Client: The target is the thioredoxin domain of methylamine utilization protein MauD from Methylorubrum extorquens: PDVGDAAPTFDLPDHSGAMVRIGGPSALKRPTLLMFTAPTCPVCDKLFPLIKSIARAEKFSVVMISDGQPDEHQRFLAKHELGDIRYVVSAEVGMAFQVGKIPYGVLLDPEGVIRAKGLTNTREHLESLLEADKS

The starting design is an antibody Fv: VH: QVQLVQSGAEVKKPGASVKVSCKASGYTSNDFVIHWVRQAPGQGLEWMGRINTKLNVTKYAPRLQDRVTMTRDTSTSTVYMELSSLRSEDTAVYYCARMEPKGLDYWGQGTTVTVSS VL: DVVMTQSPLSLPVTLGQPASISCKSSQSLLNENGNNLLNWFQQRPGQSPRRLIYWASKRDSGVPDRFSGSGSGTDFTLKISRVEAEDVGVYYCMQNFASTPTFGQGTRLEIK

A model of the two together, with the target as the first chain:
Amino acid sequence: PDVGDAAPTFDLPDHSGAMVRIGGPSALKRPTLLMFTAPTCPVCDKLFPLIKSIARAEKFSVVMISDGQPDEHQRFLAKHELGDIRYVVSAEVGMAFQVGKIPYGVLLDPEGVIRAKGLTNTREHLESLLEADKS
Amino acid sequence: QVQLVQSGAEVKKPGASVKVSCKASGYTSNDFVIHWVRQAPGQGLEWMGRINTKLNVTKYAPRLQDRVTMTRDTSTSTVYMELSSLRSEDTAVYYCARMEPKGLDYWGQGTTVTVSS
Amino acid sequence: DVVMTQSPLSLPVTLGQPASISCKSSQSLLNENGNNLLNWFQQRPGQSPRRLIYWASKRDSGVPDRFSGSGSGTDFTLKISRVEAEDVGVYYCMQNFASTPTFGQGTRLEIK
Repeated sequence: PDVGDAAPTFDLPDHSGAMVRIGGPSALKRPTLLMFTAPTCPVCDKLFPLIKSIARAEKFSVVMISDGQPDEHQRFLAKHELGDIRYVVSAEVGMAFQVGKIPYGVLLDPEGVIRAKGLTNTREHLESLLEADKS
Repeated sequence: QVQLVQSGAEVKKPGASVKVSCKASGYTSNDFVIHWVRQAPGQGLEWMGRINTKLNVTKYAPRLQDRVTMTRDTSTSTVYMELSSLRSEDTAVYYCARMEPKGLDYWGQGTTVTVSS
Repeated sequence: DVVMTQSPLSLPVTLGQPASISCKSSQSLLNENGNNLLNWFQQRPGQSPRRLIYWASKRDSGVPDRFSGSGSGTDFTLKISRVEAEDVGVYYCMQNFASTPTFGQGTRLEIK
């Protein structure tokens, strides 16, 4: 899917077993950042505290979509406090969004329409992605 | 048909540790989350933590995180809750539970842990 | 932590009459999926807890339809349309919205 398209929808359990919807209208009427990551990705590791801080300050939802081995996820989650961030393990979601490289961000508006997408290798990349919501 | 069976009652002294097991039987897989909840005599329910058995990840209640450890053994479909540095206020019935977001929940029969000097 | 406040804490009810239990949370339990992450549990004397309601209003399998849940955001209610003798016990609400789930204090339902 491209910018301007409705995102594909999924209902999947997160790390806690709670169901998370990816795509579709937000019941909280706010933007959602989908972050496609891996638990062993050093860039993802460095960006996580920034994502958490910005999401809190700008009041948007974050869903981390990750793939990897159970022990890798355990180490990542032991190092990082998720707060309100949801952590979903699924290769299927990445395939549906045609994500080839990580870290990759997809910004959805409150109706589930894609507003921006792209690699988020740096703070500047992430901030540029998020500015699309402010138009 | 799904059943969670816990280990038997324990009597411990202050400062010791206790390890309670919770074995899943019937139509279960390793793809679930087990919660641990305790209830002191005459008191309400207190959430202690959870373990995602597929991902092998845990979350503990902040009050207990320095003393509680949850582990799993996938070959026996068993999870364990270990509470260290026991105090008298840890006297309680300890439950394991599987709480599906939709549909059925399952609770173990409870394990009484008594901490007395 | 999200504080869950139940009222009343003690609820004597005449057999066959309705009962209503309130649960208030210190913050909204509405998630991005449109579900209120609020559960209701029943604990009969000497037994393990049993979930009655999930997502504020959905009955678990095998739960009689005289039990119903309602509410959204911070204010929730469990109703029993006609209380039966087997309904004696303690009822708890629980939020599973925040990273640390928390229970209400419990409401003891008794037949008077």

How does it sit?

Consultant: All structures and binding outcomes here are computed, not measured in an assay. Numbering runs sequentially along each chain; H: and L: mark the antibody's heavy and light chains, and target residues have no prefix.

H:Val33 and H:Arg50 rest against Ser16 in a target loop, while H:Asn52 hydrogen-bonds to the His15 backbone. H:Val57 lies along a helix at His73, Gln74 and Leu77. H:Pro101 and L:Trp55 meet Met19, and CDR-L1 reaches Met19 through Arg21, along with Ala27 and Leu28.

Client: What happens with tryptophan in place of H:Leu55?

Consultant: This CDR-H2 leucine leans on Val89 in a target strand. Computed binding goes down sharply. No reliable pose emerges, but the indole may be too bulky for the space.

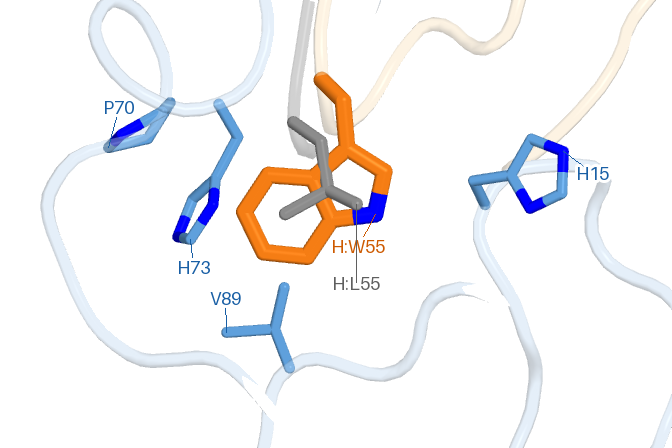
Tryptophan in place of H:Leu55 near His15 and Val89, with the old side chain gray, the new one orange and target residues blue. Dashes in these pictures mark polar contacts in a single prediction; the text goes by what most predictions agree on, which may be fewer bonds.

Client: And tyrosine in place of L:Asn33?

Consultant: The asparagine, in CDR-L1, hydrogen-bonds to the backbone of Met19 and Arg21 and touches Val20. This design is expected to be a weaker binder. Its placement is uncertain; a large ring probably cannot reproduce those close polar contacts.

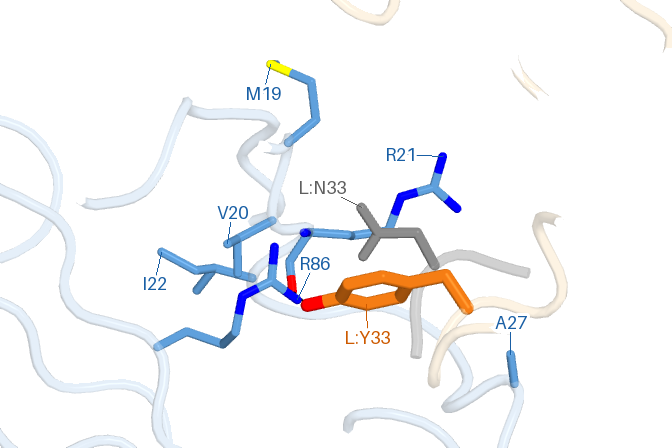
Tyrosine in place of L:Asn33, with Met19, Val20 and Arg21.

Client: What about leucine in place of L:Glu32?

Consultant: This CDR-L1 glutamate touches Leu28 and shares a backbone hydrogen bond with Ala27. With leucine, computed binding goes far down. There is no dependable pose to explain it, though the position may need a polar side chain.

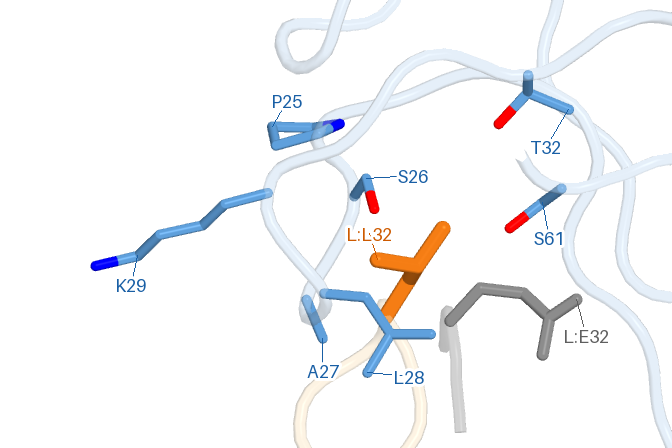
Leucine in place of L:Glu32, laid onto the earlier pose near Ala27 and Leu28.

Client: How does proline in place of H:Arg50 fare?

Consultant: The arginine starts CDR-H2 and contacts Ser16. The proline version is expected to be a much stronger binder and becomes the working design, the base for further edits. Proline still touches Ser16, but the antibody shifts: H:Val33 reaches Gly17, and H:His35 and H:Lys59 hydrogen-bond to the backbones of Ser16 and Leu77, respectively. H:Asn56 loses its bond to Gln74. The smaller residue may let the target loop settle closer.

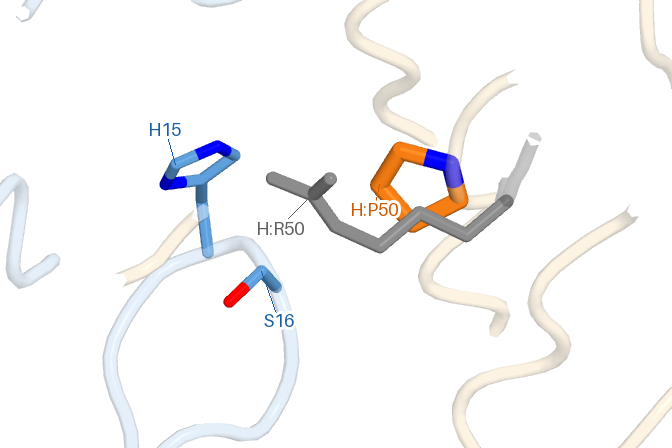
Proline in place of H:Arg50, beside His15 and Ser16.

Client: What does threonine in place of H:Asn56 do?

Consultant: That CDR-H2 asparagine now only grazes Pro70. Computed binding goes down steeply, with no trustworthy pose. So faint a contact doesn't explain the loss; asparagine may support the loop's shape.

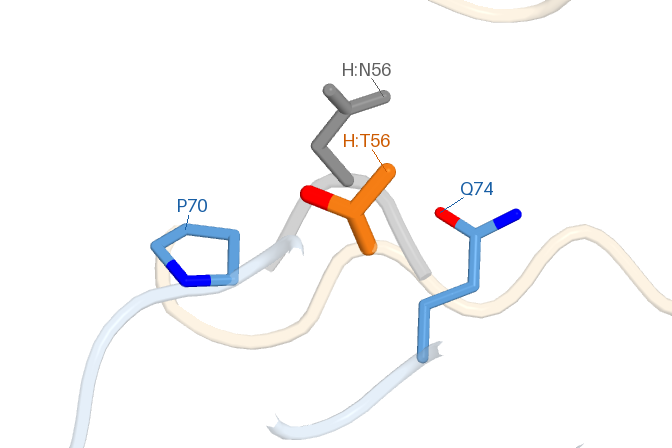
Threonine in place of H:Asn56, with Pro70 and Gln74.

Client: And asparagine in place of H:Met99?

Consultant: The methionine, in CDR-H3, lies against Gly17. A much weaker binder is expected, and its position is unresolved. Glycine leaves its backbone exposed, and a long nonpolar side chain plausibly covers that better than a short amide.

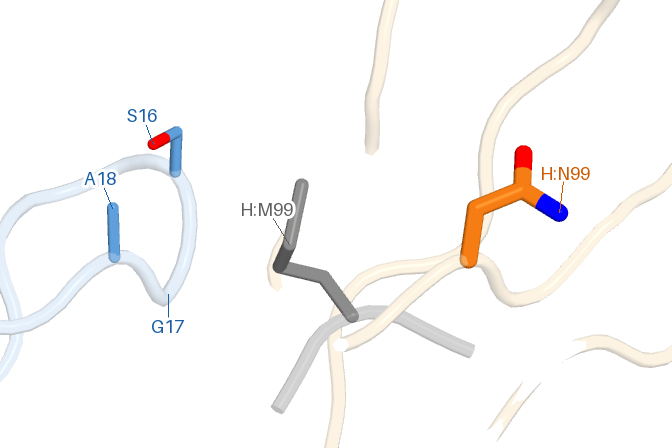
Asparagine in place of H:Met99, near Ser16, Gly17 and Ala18.

Client: What about valine in place of H:Asn56?

Consultant: Again the asparagine just brushes Pro70. Computed binding goes far down, and no pose is convincing. Valine and threonine both branch next to the backbone, so both may resist a turn that asparagine adopts easily.

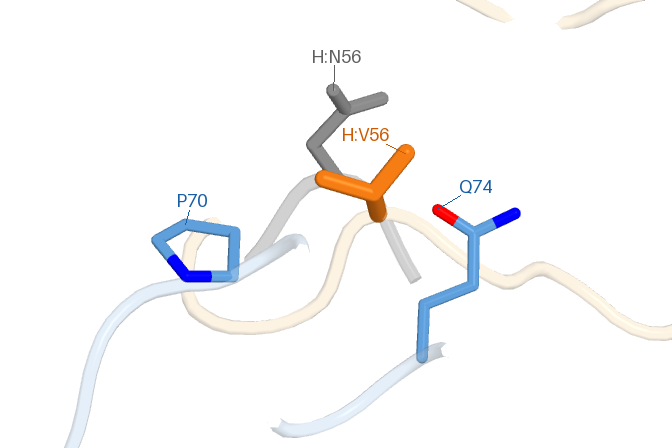
Valine in place of H:Asn56, with Pro70 and Gln74.

Client: Suppose there is aspartate in place of L:Asn33?

Consultant: In the working design, the asparagine hydrogen-bonds to Arg21. Computed binding goes up, and the edit is kept. Aspartate makes a salt bridge with Arg21, although H:Gln65 loses a bond to the Ala78 backbone. Adding complementary charge with almost no change of shape is the likely benefit.

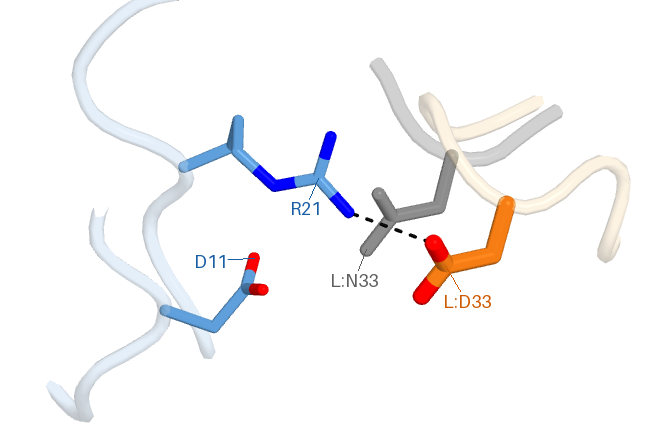
Aspartate in place of L:Asn33, with Asp11 and Arg21.

Client: And next door, aspartate in place of L:Glu32?

Consultant: Here the glutamate rests on Arg21 and Ala27. This design is expected to be a far weaker binder. Aspartate hydrogen-bonds to Ser26 and pairs backbones with Ala27, but L:Phe97 leaves Ala27 and Leu28, and H:Val57 leaves Leu77. The shorter acid may gain its contacts at the expense of nonpolar packing elsewhere.

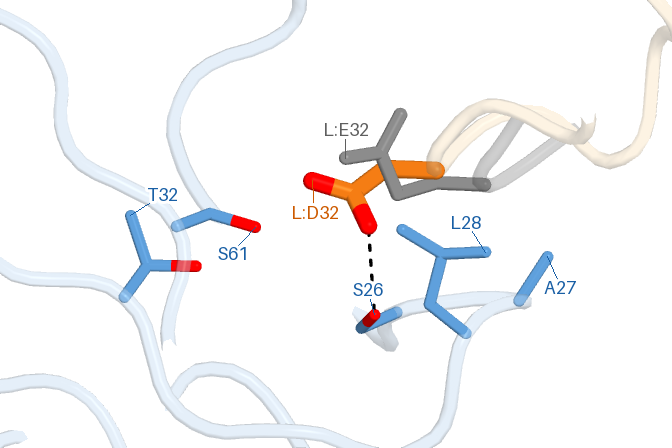
Aspartate in place of L:Glu32 near Ser26 and Ala27, with the old binder laid onto the new pose.

Client: What comes of alanine in place of L:Ser28?

Consultant: This CDR-L1 serine has no consistent contact with the target. Computed binding goes down. Alanine makes none either, yet L:Phe97 loses Ala27 and Leu28, which suggests an indirect effect through loop shape.

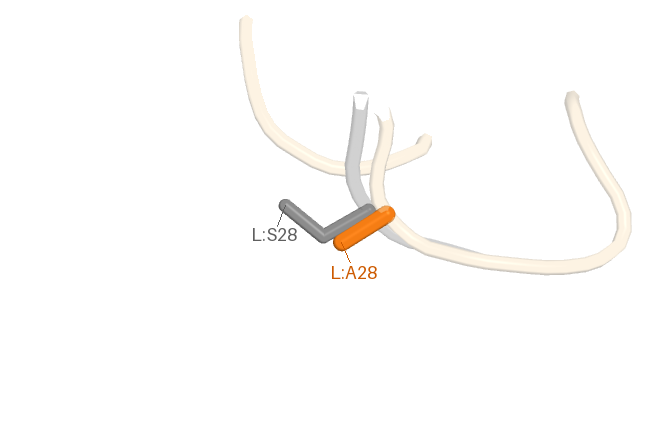
Alanine in place of L:Ser28, with the old binder laid onto the new pose and no target residue close enough to draw.

Client: How about arginine in place of L:Phe97?

Consultant: That CDR-L3 ring sits against Ala27 and Leu28. The variant is expected to be a stronger binder and becomes the working design. Arginine lies near the similarly charged Arg30 and Arg86, which doesn't explain a gain. The benefit may arise nearby: L:Leu30 meets Leu28, L:Asn31 hydrogen-bonds to Arg86, and L:Glu32 regains its backbone bond with Ala27, though L:Asp33 loses its bridge to Arg21.

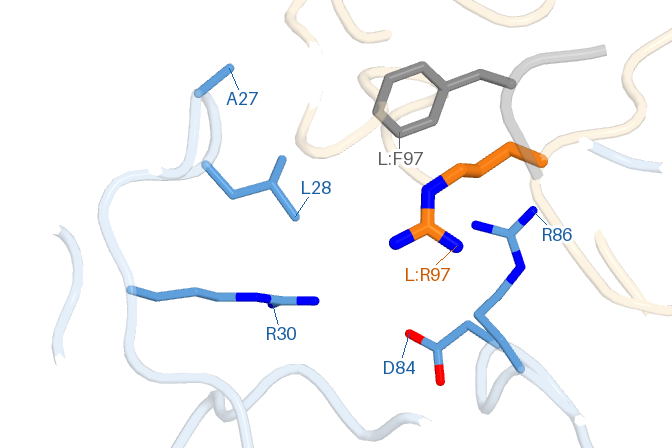
Arginine in place of L:Phe97, with Leu28, Arg30, Asp84 and Arg86.

Client: What if there is arginine in place of H:Pro50, as at the start?

Consultant: By now the proline hardly reaches Ser16. Computed binding is about unchanged, so proline stays. Arginine presses on Ser16 and the pose moves, bringing H:Leu55 to His15, H:Val57 to Leu77 and L:Glu32 into a salt bridge with Arg30. The bonds from H:His35 and H:Lys59 to the target backbone disappear, so gains and losses seem to cancel.

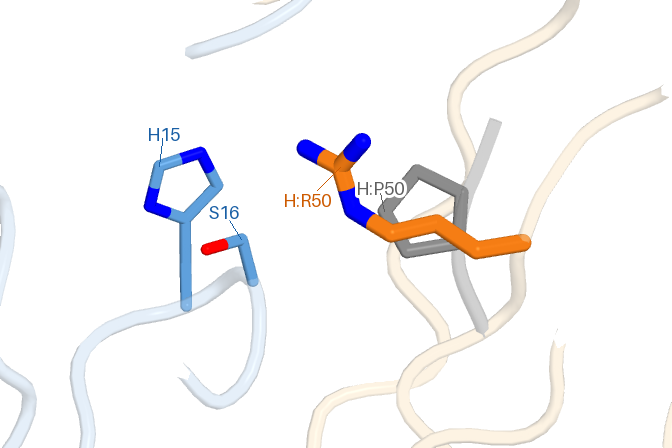
Arginine in place of H:Pro50, beside His15 and Ser16.

Client: And serine in place of H:Val33?

Consultant: This CDR-H1 valine covers Ser16 and Gly17. Serine is expected to give a weaker binder, despite hydrogen-bonding to the backbone of both. Those bonds may merely replace bonds to water, while some nonpolar cover is lost.

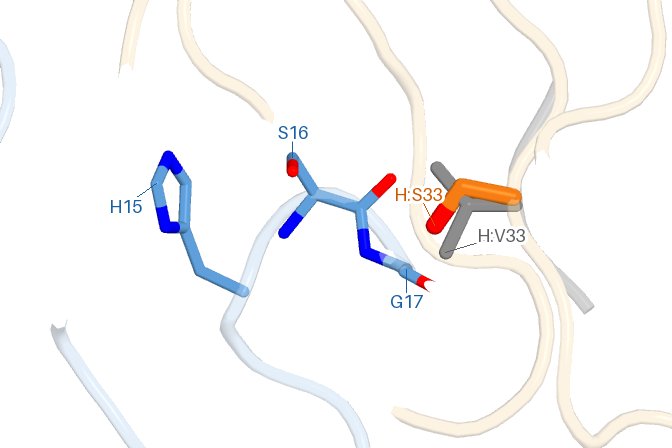
Serine in place of H:Val33, with His15, Ser16 and Gly17.

Client: What does histidine in place of L:Glu32 give?

Consultant: The glutamate now touches Arg21 and Leu28, pairs backbones with Ala27 and hydrogen-bonds to Ser61. Computed binding goes down a long way. Histidine keeps Arg21 and Ala27 and touches Ser26, but lacks the Ser61 bond, and L:Ser99 loses its backbone bond with Gly83. An acid probably suits these arginine-rich surroundings better.

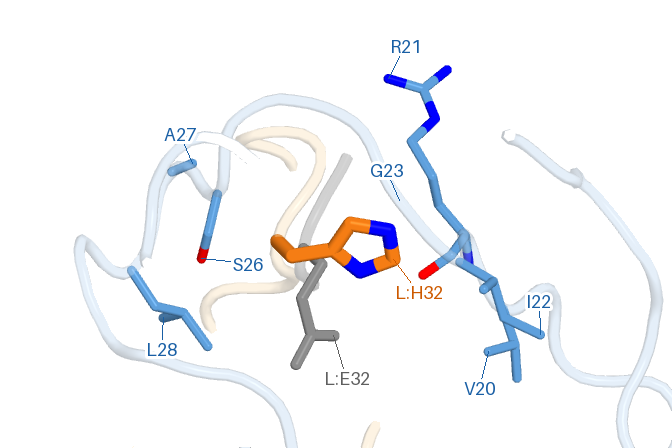
Histidine in place of L:Glu32, near Arg21, Ser26 and Ala27.

Client: And isoleucine in place of H:Leu55?

Consultant: The leucine still contacts Val89. Computed binding holds roughly level, and leucine stays. Isoleucine makes the same contact, so the site appears to accept a similar-sized aliphatic residue where it disfavors tryptophan.

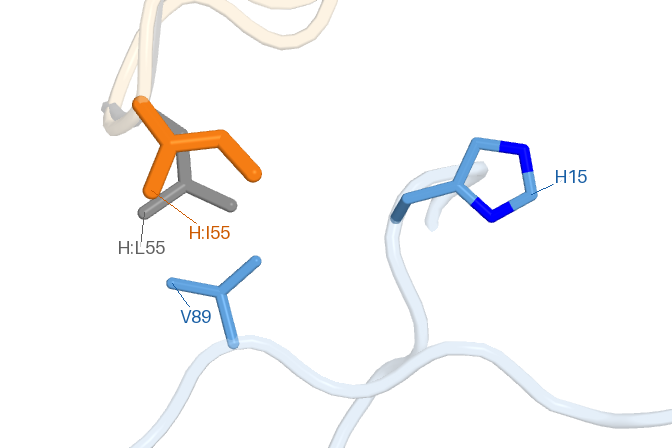
Isoleucine in place of H:Leu55, with His15 and Val89.

Client: What about combining arginine in place of H:Pro50, aspartate in place of L:Glu32 and tyrosine in place of L:Asn36?

Consultant: The proline skims Ser16; the glutamate contacts Arg21, Ala27, Leu28 and Ser61; and the CDR-L1 asparagine has no lasting target contact. Computed binding goes up, and all three edits enter the working design.

In a shifted pose, H:Arg50 rests on Ser16, while L:Asp32 touches Leu28, hydrogen-bonds to Ser61 and forms a salt bridge with Arg30. L:Tyr36 finds no steady partner on the target. H:Leu55 gains His15 and H:Val57 gains Gln74 and Leu77, as H:His35 and H:Lys59 lose their bonds to the target backbone. No single edit earns the credit: arginine alone is neutral, aspartate alone is strongly unfavorable in an earlier background, and tyrosine is never isolated. The new pose may suit the shorter acid.

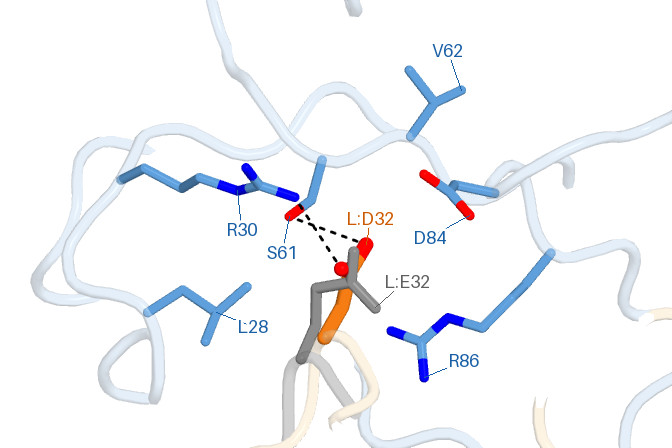
Aspartate in place of L:Glu32 near Leu28, Arg30 and Ser61, with the old binder laid onto the new pose.

Client: How does glutamate in place of L:Asp33 compare?

Consultant: The aspartate lies against Arg21, hydrogen-bonds to its backbone and forms a salt bridge with Arg86. This design is expected to be a weaker binder. Glutamate keeps those contacts and adds Val20, but H:Val57 and H:Thr58 lose hold of Gln74. The extra length may tilt the heavy chain off the helix.

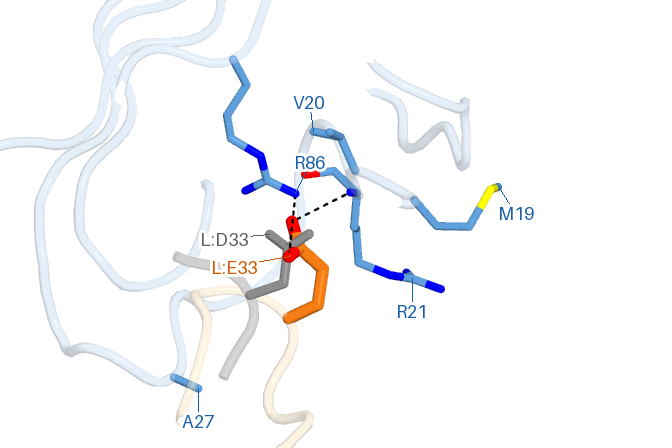
Glutamate in place of L:Asp33, with Val20, Arg21 and Arg86.

Client: Which design comes out best overall?

Consultant: The working design that includes the three combined edits: VH: QVQLVQSGAEVKKPGASVKVSCKASGYTSNDFVIHWVRQAPGQGLEWMGRINTKLNVTKYAPRLQDRVTMTRDTSTSTVYMELSSLRSEDTAVYYCARMEPKGLDYWGQGTTVTVSS VL: DVVMTQSPLSLPVTLGQPASISCKSSQSLLNDDGNYLLNWFQQRPGQSPRRLIYWASKRDSGVPDRFSGSGSGTDFTLKISRVEAEDVGVYYCMQNRASTPTFGQGTRLEIK

It is expected to be a much stronger binder than the start, and its interface is predicted with confidence. With H:Arg50 restored, it differs only at L:Asp32, L:Asp33, L:Tyr36 and L:Arg97, which here forms a salt bridge with Asp84.

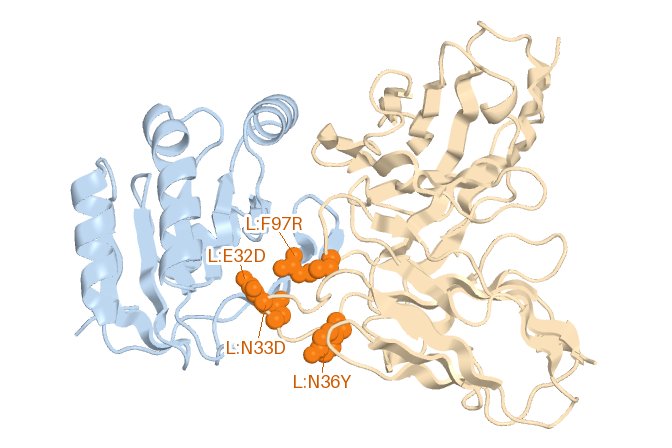
The whole final complex, with the target pale blue, the binder pale orange and side chains that differ from the start as orange spheres.

Client: So what does this target want from a binder?

Consultant: The predictions favor charge pairing from the light chain: short acids at L:32 and L:33 facing Arg30 and Arg86, and arginine at L:97 facing Asp84. Aspartate at L:32 is favored only in combination, so it should travel with its accompanying edits.

From the heavy chain, they favor moderate nonpolar side chains: valine at H:33 on Ser16, leucine or isoleucine at H:55 on Val89, and methionine at H:99. H:Asn52 holds the His15 backbone, and H:Val57 and H:Thr58 hold the helix around Gln74. At H:50, proline's advantage over arginine depends on the light chain.

They argue against large rings at H:55 or L:33, glutamate at L:33, leucine or histidine at L:32, and small polar residues at H:33 or H:99. They also favor keeping H:Asn56 and L:Ser28, which scarcely meet the target but may shape the loops that do.